The target is an NlpE-like protein from Hymenobacteraceae. Its site consists mostly of loops, flanked by a few strand residues and a little helix, and the binder is an antibody Fv.

Target sequence: MKYRLLTILLPLFLFSCNESKEFKKTKEESNKYISVEIDTLLENPSRFDGKYIEVSGILLYEFENVGLYKTRADANRKDSKNALWTDFEERLLPEEELEKLKNKKVIVRGQVNSESKGHLMQFAGTLEKVDYLKY

Starting Fv: VH: QVQLVQSGAEVKKPGASVKVSCKASGYTFTDYLINWVRQAPGQGLEWMGWINLKNGLTDYAQKVQGRVTMTADTSTSTAYMDLRSLRSDDTAVYYCARGGYGEYMAEREVWGQGTTVTVSS VL: DIVMTQTPLSLSVTPGQPASISCKSSQSLVFSGVFTFLMWYLQKPGQPPQLLIYELSKRVSGVPDRFSGSGSGTDFTLKISRVEAEDVGIYYCMQSFSASLTFGQGTKVEIK

Predicted complex (target, then binder):
Amino acid sequence: MKYRLLTILLPLFLFSCNESKEFKKTKEESNKYISVEIDTLLENPSRFDGKYIEVSGILLYEFENVGLYKTRADANRKDSKNALWTDFEERLLPEEELEKLKNKKVIVRGQVNSESKGHLMQFAGTLEKVDYLKY
Amino acid sequence: QVQLVQSGAEVKKPGASVKVSCKASGYTFTDYLINWVRQAPGQGLEWMGWINLKNGLTDYAQKVQGRVTMTADTSTSTAYMDLRSLRSDDTAVYYCARGGYGEYMAEREVWGQGTTVTVSS
Amino acid sequence: DIVMTQTPLSLSVTPGQPASISCKSSQSLVFSGVFTFLMWYLQKPGQPPQLLIYELSKRVSGVPDRFSGSGSGTDFTLKISRVEAEDVGIYYCMQSFSASLTFGQGTKVEIK
């Protein structure tokens, strides 16, 4: 009887599988982050140049392709025109977490550099000094 | 099946210009970057610049900045490197290469056969 | 520009013996503490260069496992565990950390 009811508890475990994780650097310097939609940012990155922003997108984390993409389709096609080169601060992301972040929707915080098109000028701009990621 | 076929050898005098062509086949030309690399006789490899065919942007090596223009004709899948005000030290074999970004692109790097440019007085 | 310095510039190796080539960069090639933007090329006599190793230590498909790359942020090594006749040519390290790509001077490997 008690072991027959374990199948009823299985749905509760499915709800807990969507845990978010948060990675951030120590708060010794207070940056004022503005929440910006990735569509708005990509339409005119220069509007936000030098600004500290929070933005959501699809993360690719690969050799020569560390980018925050507008849509999952853009990420799957590696359409970097619809992405920002994303320069994470050293040791923000634990090595064991990198595989879990592949092609994942994330929230990041960083400083916009619209004059940098990222690695080999293939991106729409750059998010640098990225010190926060949540998924 | 992927190929980059370059134009033939050129002999030029100092002060002239040369335009080397690089015809691509067997892949979607506009999905990649084209690098230009040269090699003087008995010397090492020297990167000259690249053109990003997705957005048309270019970047050139400092040594040739102001003398080089890299272009492409997407209707013929052909990249071009135009080097002006030639000097004798521009004598080299000039290569085009399909640039690789990341693991996917590193496995797909392809080089042309090279074009010998001789600049002599 | 990032300067890439190779040593030695020339090697003469008995077939079946190991070879080791050093490459040093004028600054770290490590991006985000994870990716090392260091490649190795081989140019065989009369041929264009070919990529052997990317991302420090990853072999391109079809490259024999006698080739291995290793290193740190500025100091890199290419090793050939048993040199074969087909390995003759000039080896270059190259960095793609910056938009201005740069090669080392090259290391000529000969059989003797």

Every structure and outcome here comes from computer prediction, and none from a laboratory measurement. Numbering runs sequentially along each chain rather than following an antibody scheme.

At the start, the light chain surrounds target Phe63 with Phe35, Phe37, Met39, Tyr54 and Glu55, while its Phe31 and Val34 reach target Tyr61, Val66, Trp85, Asp87 and Leu98. The heavy chain meets the target loop from His119 to Gln122, using Leu33, Trp50, Asn55, Asp59 and Tyr101. Both chains hydrogen-bond to target Glu64. Each variant is built on and compared with the reference, the best design so far.

## Variant 1: light-chain 32 and 97

Light-chain Ser32Asn with Phe97Arg ranks about level with the reference, and neither is kept. Ser32 only grazes target Tyr61, Asp87 and Phe88, as Phe97 does target His119. Such marginal contacts may explain the tolerance, though the new side chains cannot be placed reliably.

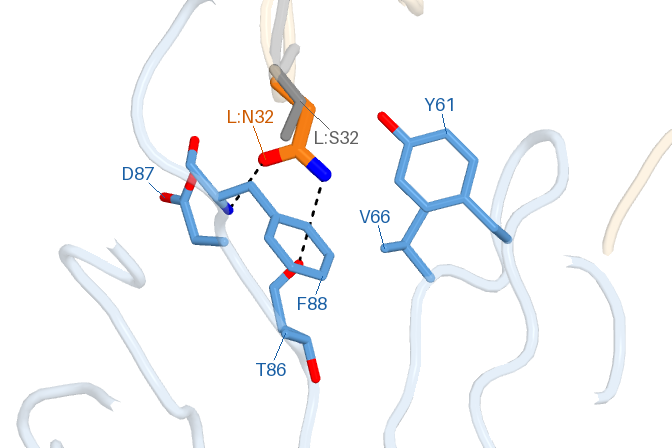
Light-chain Ser32Asn, with the old side chain gray, the new one orange, and target residues including Tyr61, Asp87 and Phe88 blue. Here and below, any dashes link polar atoms that lie close in one sampled model; the discussion ignores those that don't recur across predictions.

## Variant 2: heavy-chain 33

Heavy-chain Leu33Lys ranks worse. The CDR-H1 leucine rests against target Leu120, pairing two hydrophobic side chains. The lysine's position is uncertain, but its charge probably suits this nonpolar contact poorly.

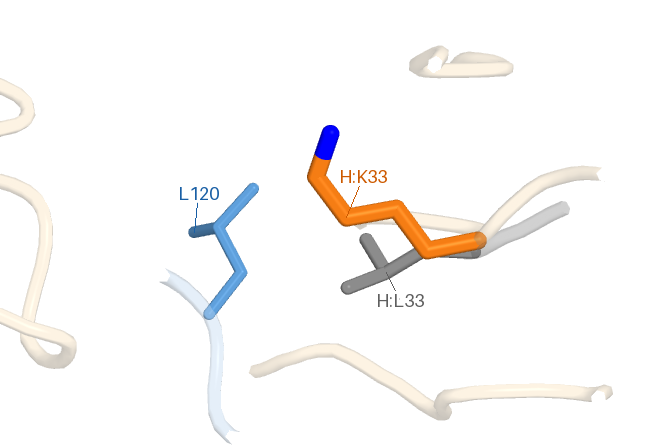
Heavy-chain Leu33Lys beside target Leu120.

## Variant 3: heavy-chain 54

Heavy-chain Lys54Arg leaves the ranking essentially unchanged and is not adopted. The CDR-H2 lysine brushes target Lys78, and arginine adds only a faint contact with target Ser80, consistent with a conservative exchange at the rim.

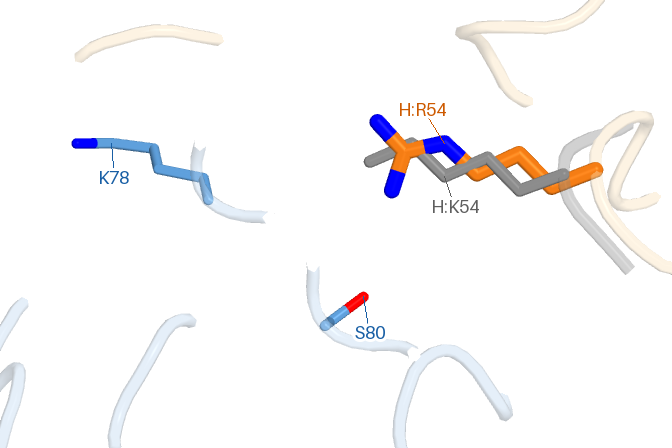
Heavy-chain Lys54Arg with target Lys78 and Ser80.

## Variant 4: light-chain 32 and 33

Together, light-chain Ser32Pro and Gly33Leu rank worse. The original residues skim the target, Gly33 at target Glu90, and the variant has no dependable model. Adding proline and removing glycine both restrict the backbone, which may distort CDR-L1, but neither mutation can be singled out.

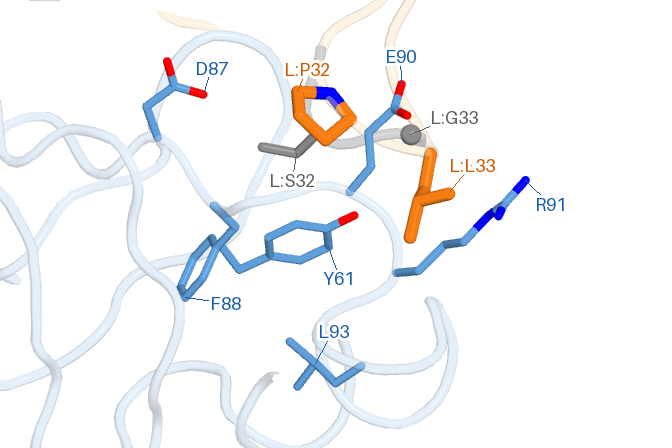
Light-chain Ser32Pro and Gly33Leu near target Tyr61, Asp87, Phe88 and Glu90.

## Variant 5: heavy-chain 101, light-chain 36

Pairing heavy-chain Tyr101Pro with light-chain Thr36Asn makes little difference, so the reference stands. Tyr101 lies against target His119 and Gln122, while Thr36 hardly reaches target Phe63. The new arrangement is unresolved, and the contacts do not explain why losing the ring is tolerated.

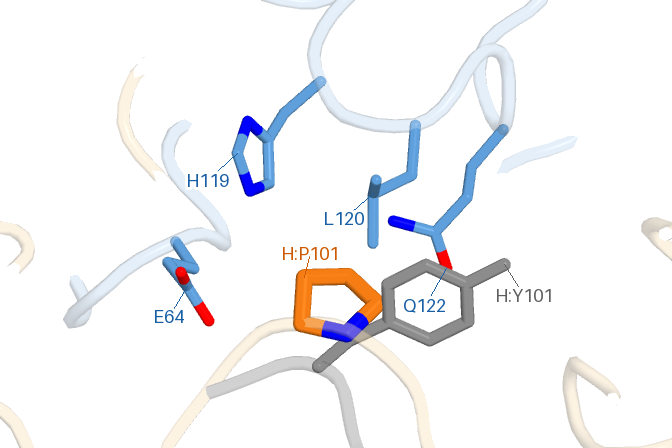
Heavy-chain Tyr101Pro with target Glu64, His119, Leu120 and Gln122.

## Variant 6: heavy-chain 52

With heavy-chain Asn52Thr, the design ranks worse. Asn52 makes only glancing contact with target Leu120, Met121 and Gln122. Threonine is not placed with confidence, but its shorter, branched side chain may fit less well beside this loop.

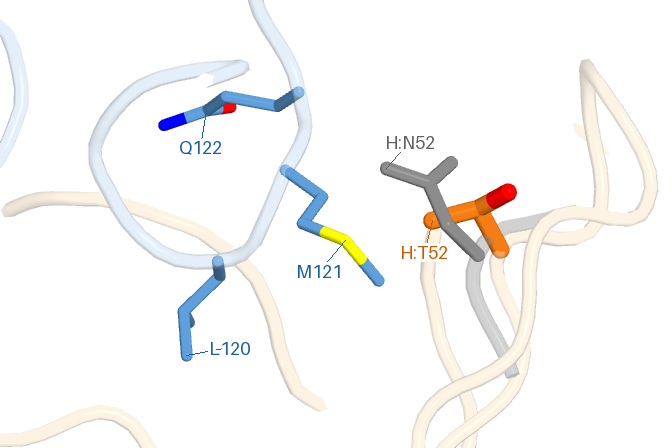
Heavy-chain Asn52Thr, laid onto the reference pose, with target Leu120, Met121 and Gln122.

## Variant 7: light-chain 39

Light-chain Met39Asn ranks worse than the reference. Methionine forms part of the pocket around target Phe63. A shorter, polar asparagine would plausibly cover that ring less well, although no reliable structure confirms this.

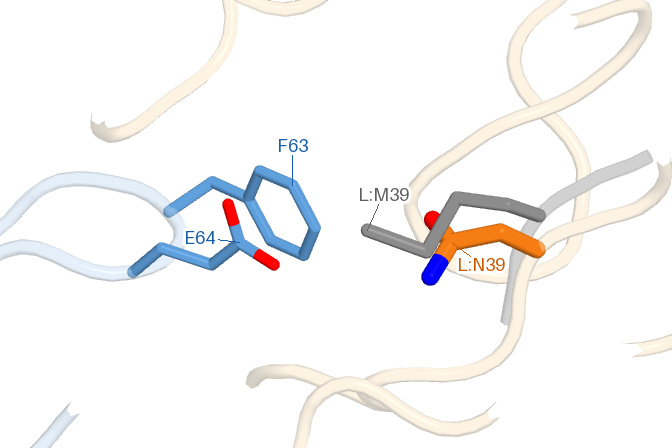
Light-chain Met39Asn near target Phe63 and Glu64.

## Variant 8: light-chain 99

Light-chain Ala99Asn ranks better and becomes the reference. In CDR-L3, alanine scarcely meets target Leu120, whereas asparagine hydrogen-bonds to the backbone of target Gly118 and Leu120. The gain likely comes from the amide pairing with exposed loop backbone, which a methyl group cannot do.

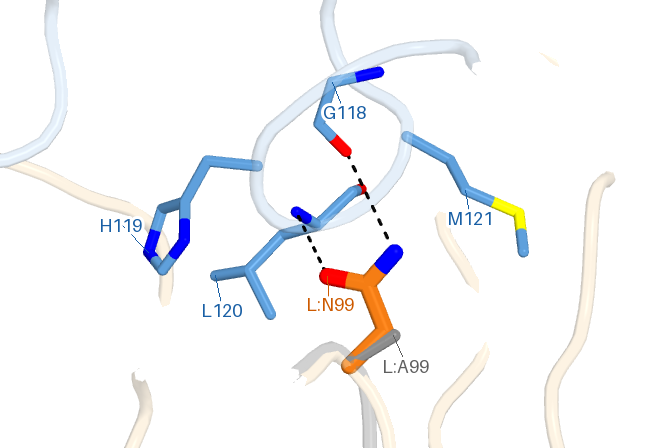
Light-chain Ala99Asn beside the target loop from Gly118 to Met121.

## Variant 9: light-chain 32 and 35

Combining light-chain Ser32Phe and Phe35Arg gives a far worse ranking. Ser32 is peripheral, but Phe35 lies across target Tyr61, Glu62, Phe63 and Val66. Putting a charge on that largely hydrophobic patch is a plausible cause. However, the variant's geometry is uncertain, and bulk at position 32 may also contribute.

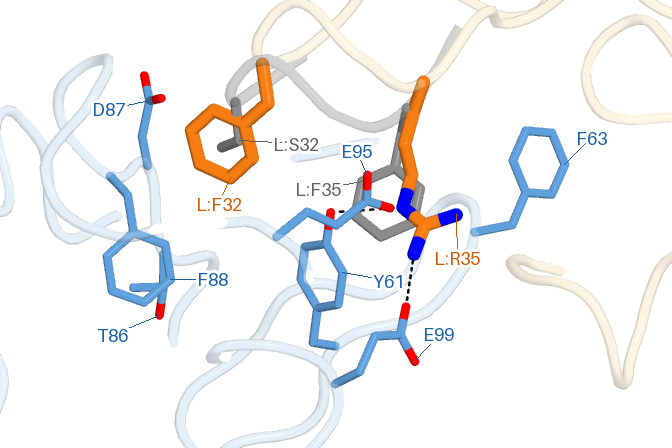
Light-chain Ser32Phe and Phe35Arg with target residues including Tyr61, Phe63, Asp87 and Phe88.

## Variant 10: light-chain 55

Light-chain Glu55Arg ranks far worse. The CDR-L2 glutamate sits against target Phe63, and the prediction gives no trustworthy placement for arginine. The pocket may depend on glutamate's shape or negative charge, both of which are lost.

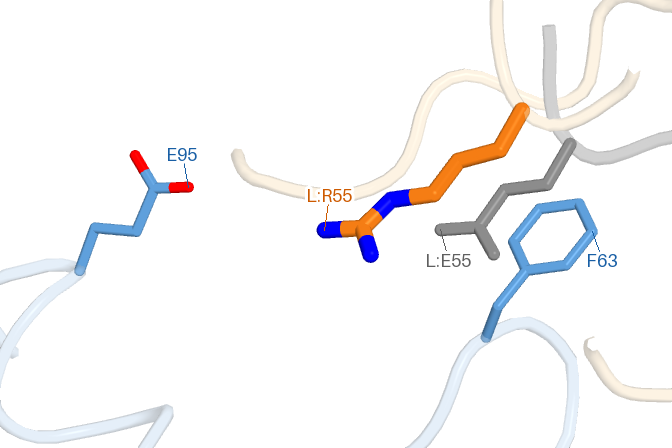
Light-chain Glu55Arg with target Phe63 and Glu95.

## Variant 11: heavy-chain 54 and 101

Heavy-chain Lys54Arg with Tyr101Leu ranks better, and both carry forward. In the outgoing reference, Lys54 has no stable target contact, whereas arginine hydrogen-bonds to target Ser80 and the Lys78 backbone. Tyr101 contacts target Glu64, Asn65, His119 and Gln122 and hydrogen-bonds to Ser80, while leucine settles against target Gln122 and Phe123. Heavy-chain Leu57 also gains contact with target Lys117.

Arginine may be taking over Ser80 from the tyrosine. Lys54Arg alone is neutral in variant 3, but on a different reference, and Tyr101Leu is not tested alone, so the credit belongs to the pair.

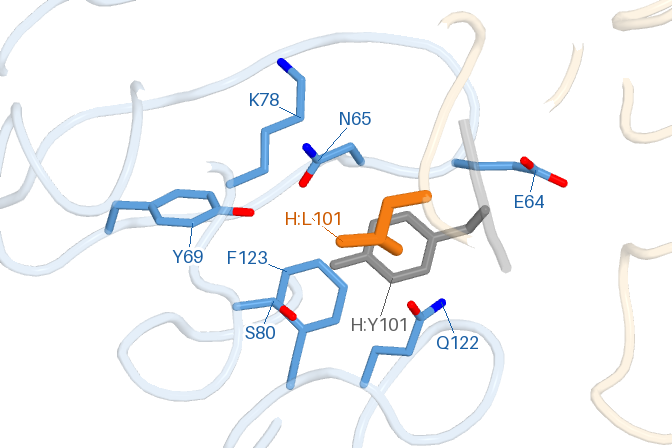
Heavy-chain Tyr101Leu with target residues including Glu64, Ser80, Gln122 and Phe123.

## Variant 12: heavy-chain 102

Heavy-chain Gly102Thr roughly ties with the reference and is set aside. Glycine's backbone hydrogen bond to target Glu64 gives way to slight contacts with target Glu64 and Lys78. Hydrogen bonds from heavy-chain Asn52 to the target Met121 backbone and from light-chain Ser96 to target Glu64 also disappear. These losses leave the tie unexplained.

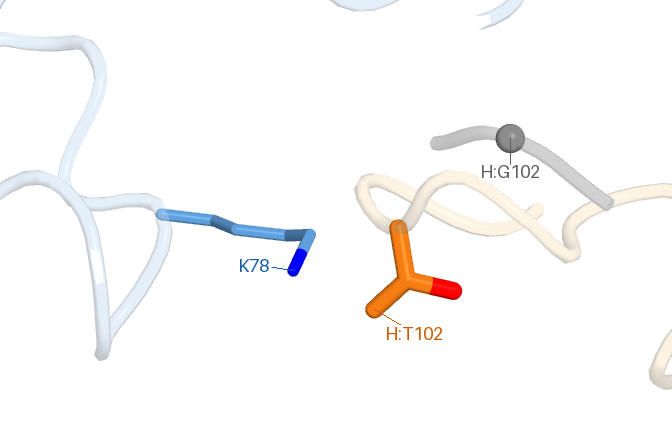
Heavy-chain Gly102Thr near target Lys78, with the old binder laid onto the new pose.

## Variant 13: heavy-chain 102, light-chain 55

The variant carrying heavy-chain Gly102Val and light-chain Glu55Leu ranks far worse. It alters the residues meeting target Glu64 and Phe63, respectively, and its own contacts are unclear. Variants 10 and 12 point toward the loss of Glu55, since valine resembles the tolerated threonine in shape, but neither mutation is isolated.

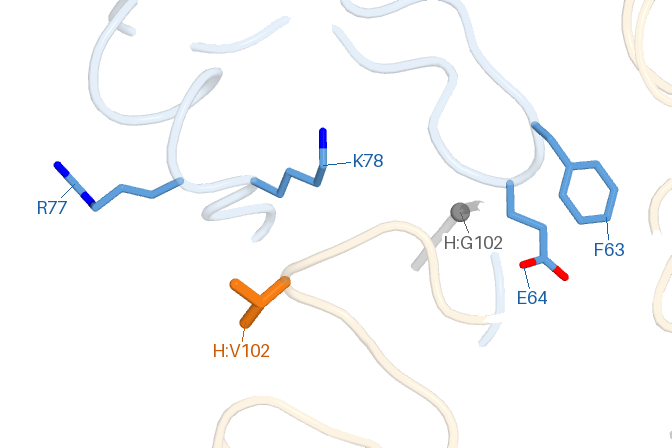
Heavy-chain Gly102Val, laid onto the reference pose, with target Phe63, Glu64, Arg77 and Lys78.

## Variant 14: light-chain 101

Light-chain Leu101Phe ranks far better, making it the new reference. Leucine only just reaches target Leu120, while phenylalanine presses against it, probably filling spare room with its larger nonpolar ring.

The heavy chain adjusts too: its Asp59 contacts target Met121, its Leu101 contacts target Leu120, and its Gly102 backbone hydrogen-bonds to target Gln122. Heavy-chain Asn52 loses its bond to target Met121, and heavy-chain Arg54 its bonds to target Lys78 and Ser80, which suggests those are dispensable.

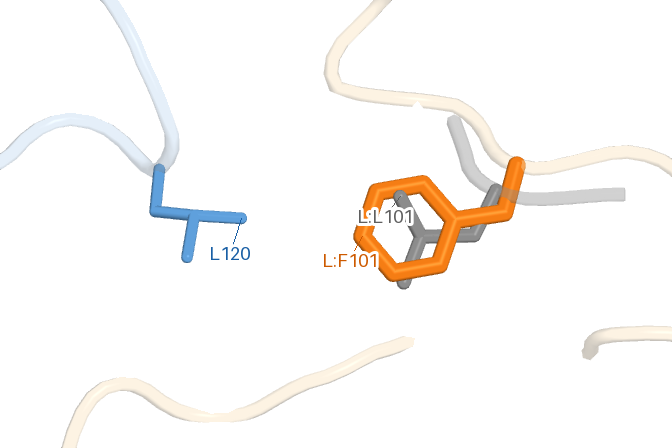
Light-chain Leu101Phe beside target Leu120.

## Variant 15: light-chain 55

Light-chain Glu55His ranks worse. Histidine keeps glutamate's contact with target Phe63, while heavy-chain Met105 loses contact with target Glu64 and heavy-chain Arg54 regains its bond to the target Lys78 backbone. Simply touching Phe63 appears insufficient, so glutamate's charge or shape may matter.

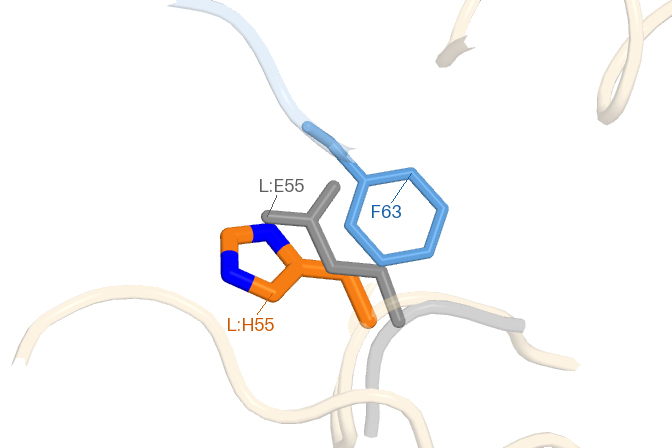
Light-chain Glu55His beside target Phe63.

## Variant 16: light-chain 37 and 99

With light-chain Phe37Ile and Asn99Asp, the ranking is far worse. Phe37 spans target Phe63, Glu64 and His119, and Asn99 bonds to the backbone of target Gly118 and Leu120. Isoleucine lacks the broad ring, and charged aspartate lacks the amide's hydrogen-bond donor. Either could be responsible, and the model is too uncertain to separate them.

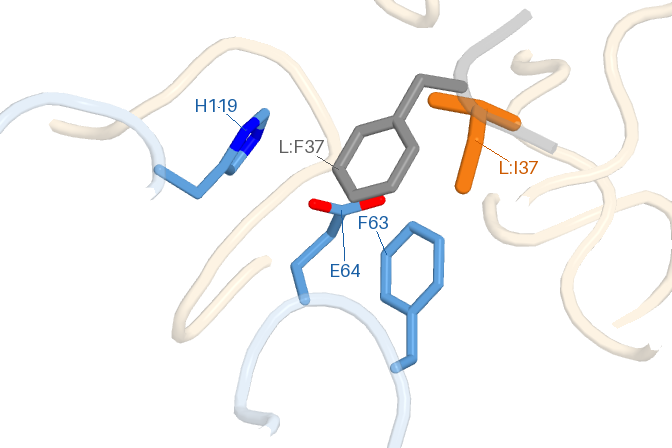
Light-chain Phe37Ile with target Phe63, Glu64 and His119.

## Variant 17: light-chain 101

Light-chain Phe101Tyr ranks worse. Both rings lie against target Leu120, so the contacts do not account for the difference. The added hydroxyl may be awkward to bury in a nonpolar space.

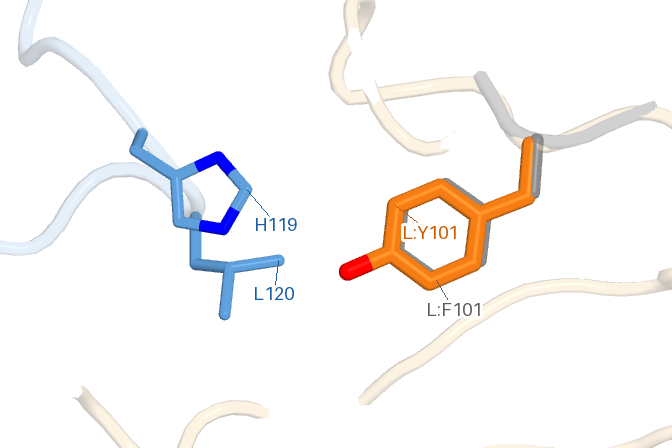
Light-chain Phe101Tyr with target His119 and Leu120.

## The resulting design

Variant 14 is the best overall and ranks far better than the start, with a confidently predicted interface. It carries heavy-chain Lys54Arg and Tyr101Leu, plus light-chain Ala99Asn and Leu101Phe.

Final Fv: VH: QVQLVQSGAEVKKPGASVKVSCKASGYTFTDYLINWVRQAPGQGLEWMGWINLRNGLTDYAQKVQGRVTMTADTSTSTAYMDLRSLRSDDTAVYYCARGGLGEYMAEREVWGQGTTVTVSS VL: DIVMTQTPLSLSVTPGQPASISCKSSQSLVFSGVFTFLMWYLQKPGQPPQLLIYELSKRVSGVPDRFSGSGSGTDFTLKISRVEAEDVGIYYCMQSFSNSFTFGQGTKVEIK

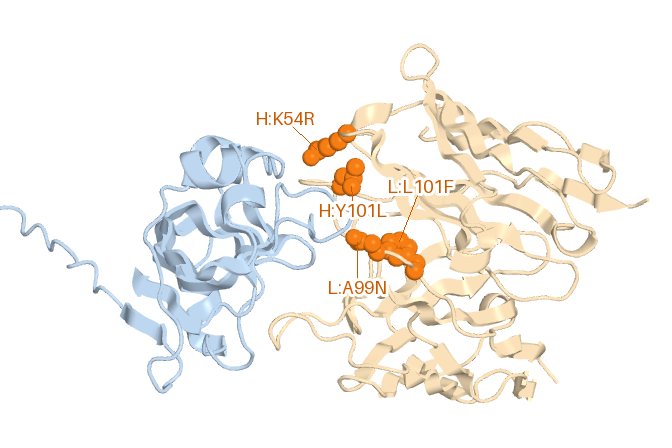
The final complex, with the target pale blue, the binder pale orange, and side chains that differ from the start as orange spheres.

## What this target wants

The predictions favor enclosing two hydrophobic target residues, Phe63 and Leu120. Around Phe63, they favor light-chain Met39 and Glu55, with every variant that replaces the glutamate ranking worse or far worse. Aromatic rings at light-chain 35 and 37 also look important, though that evidence comes from paired mutations.

Around Leu120, they favor leucine at heavy-chain 33 and phenylalanine, over leucine or tyrosine, at light-chain 101. Asparagines at light-chain 99 and heavy-chain 52 complement this packing by bonding to the target loop's backbone. Heavy-chain Arg54 and Leu101 are favored as a pair. Heavy-chain Trp50 and light-chain Phe31, Val34 and Tyr54 also line the interface but remain untested.

The predictions argue against adding charged or polar groups at the nonpolar positions of either pocket and, more tentatively, against restricting the CDR-L1 backbone at light-chain 32 and 33.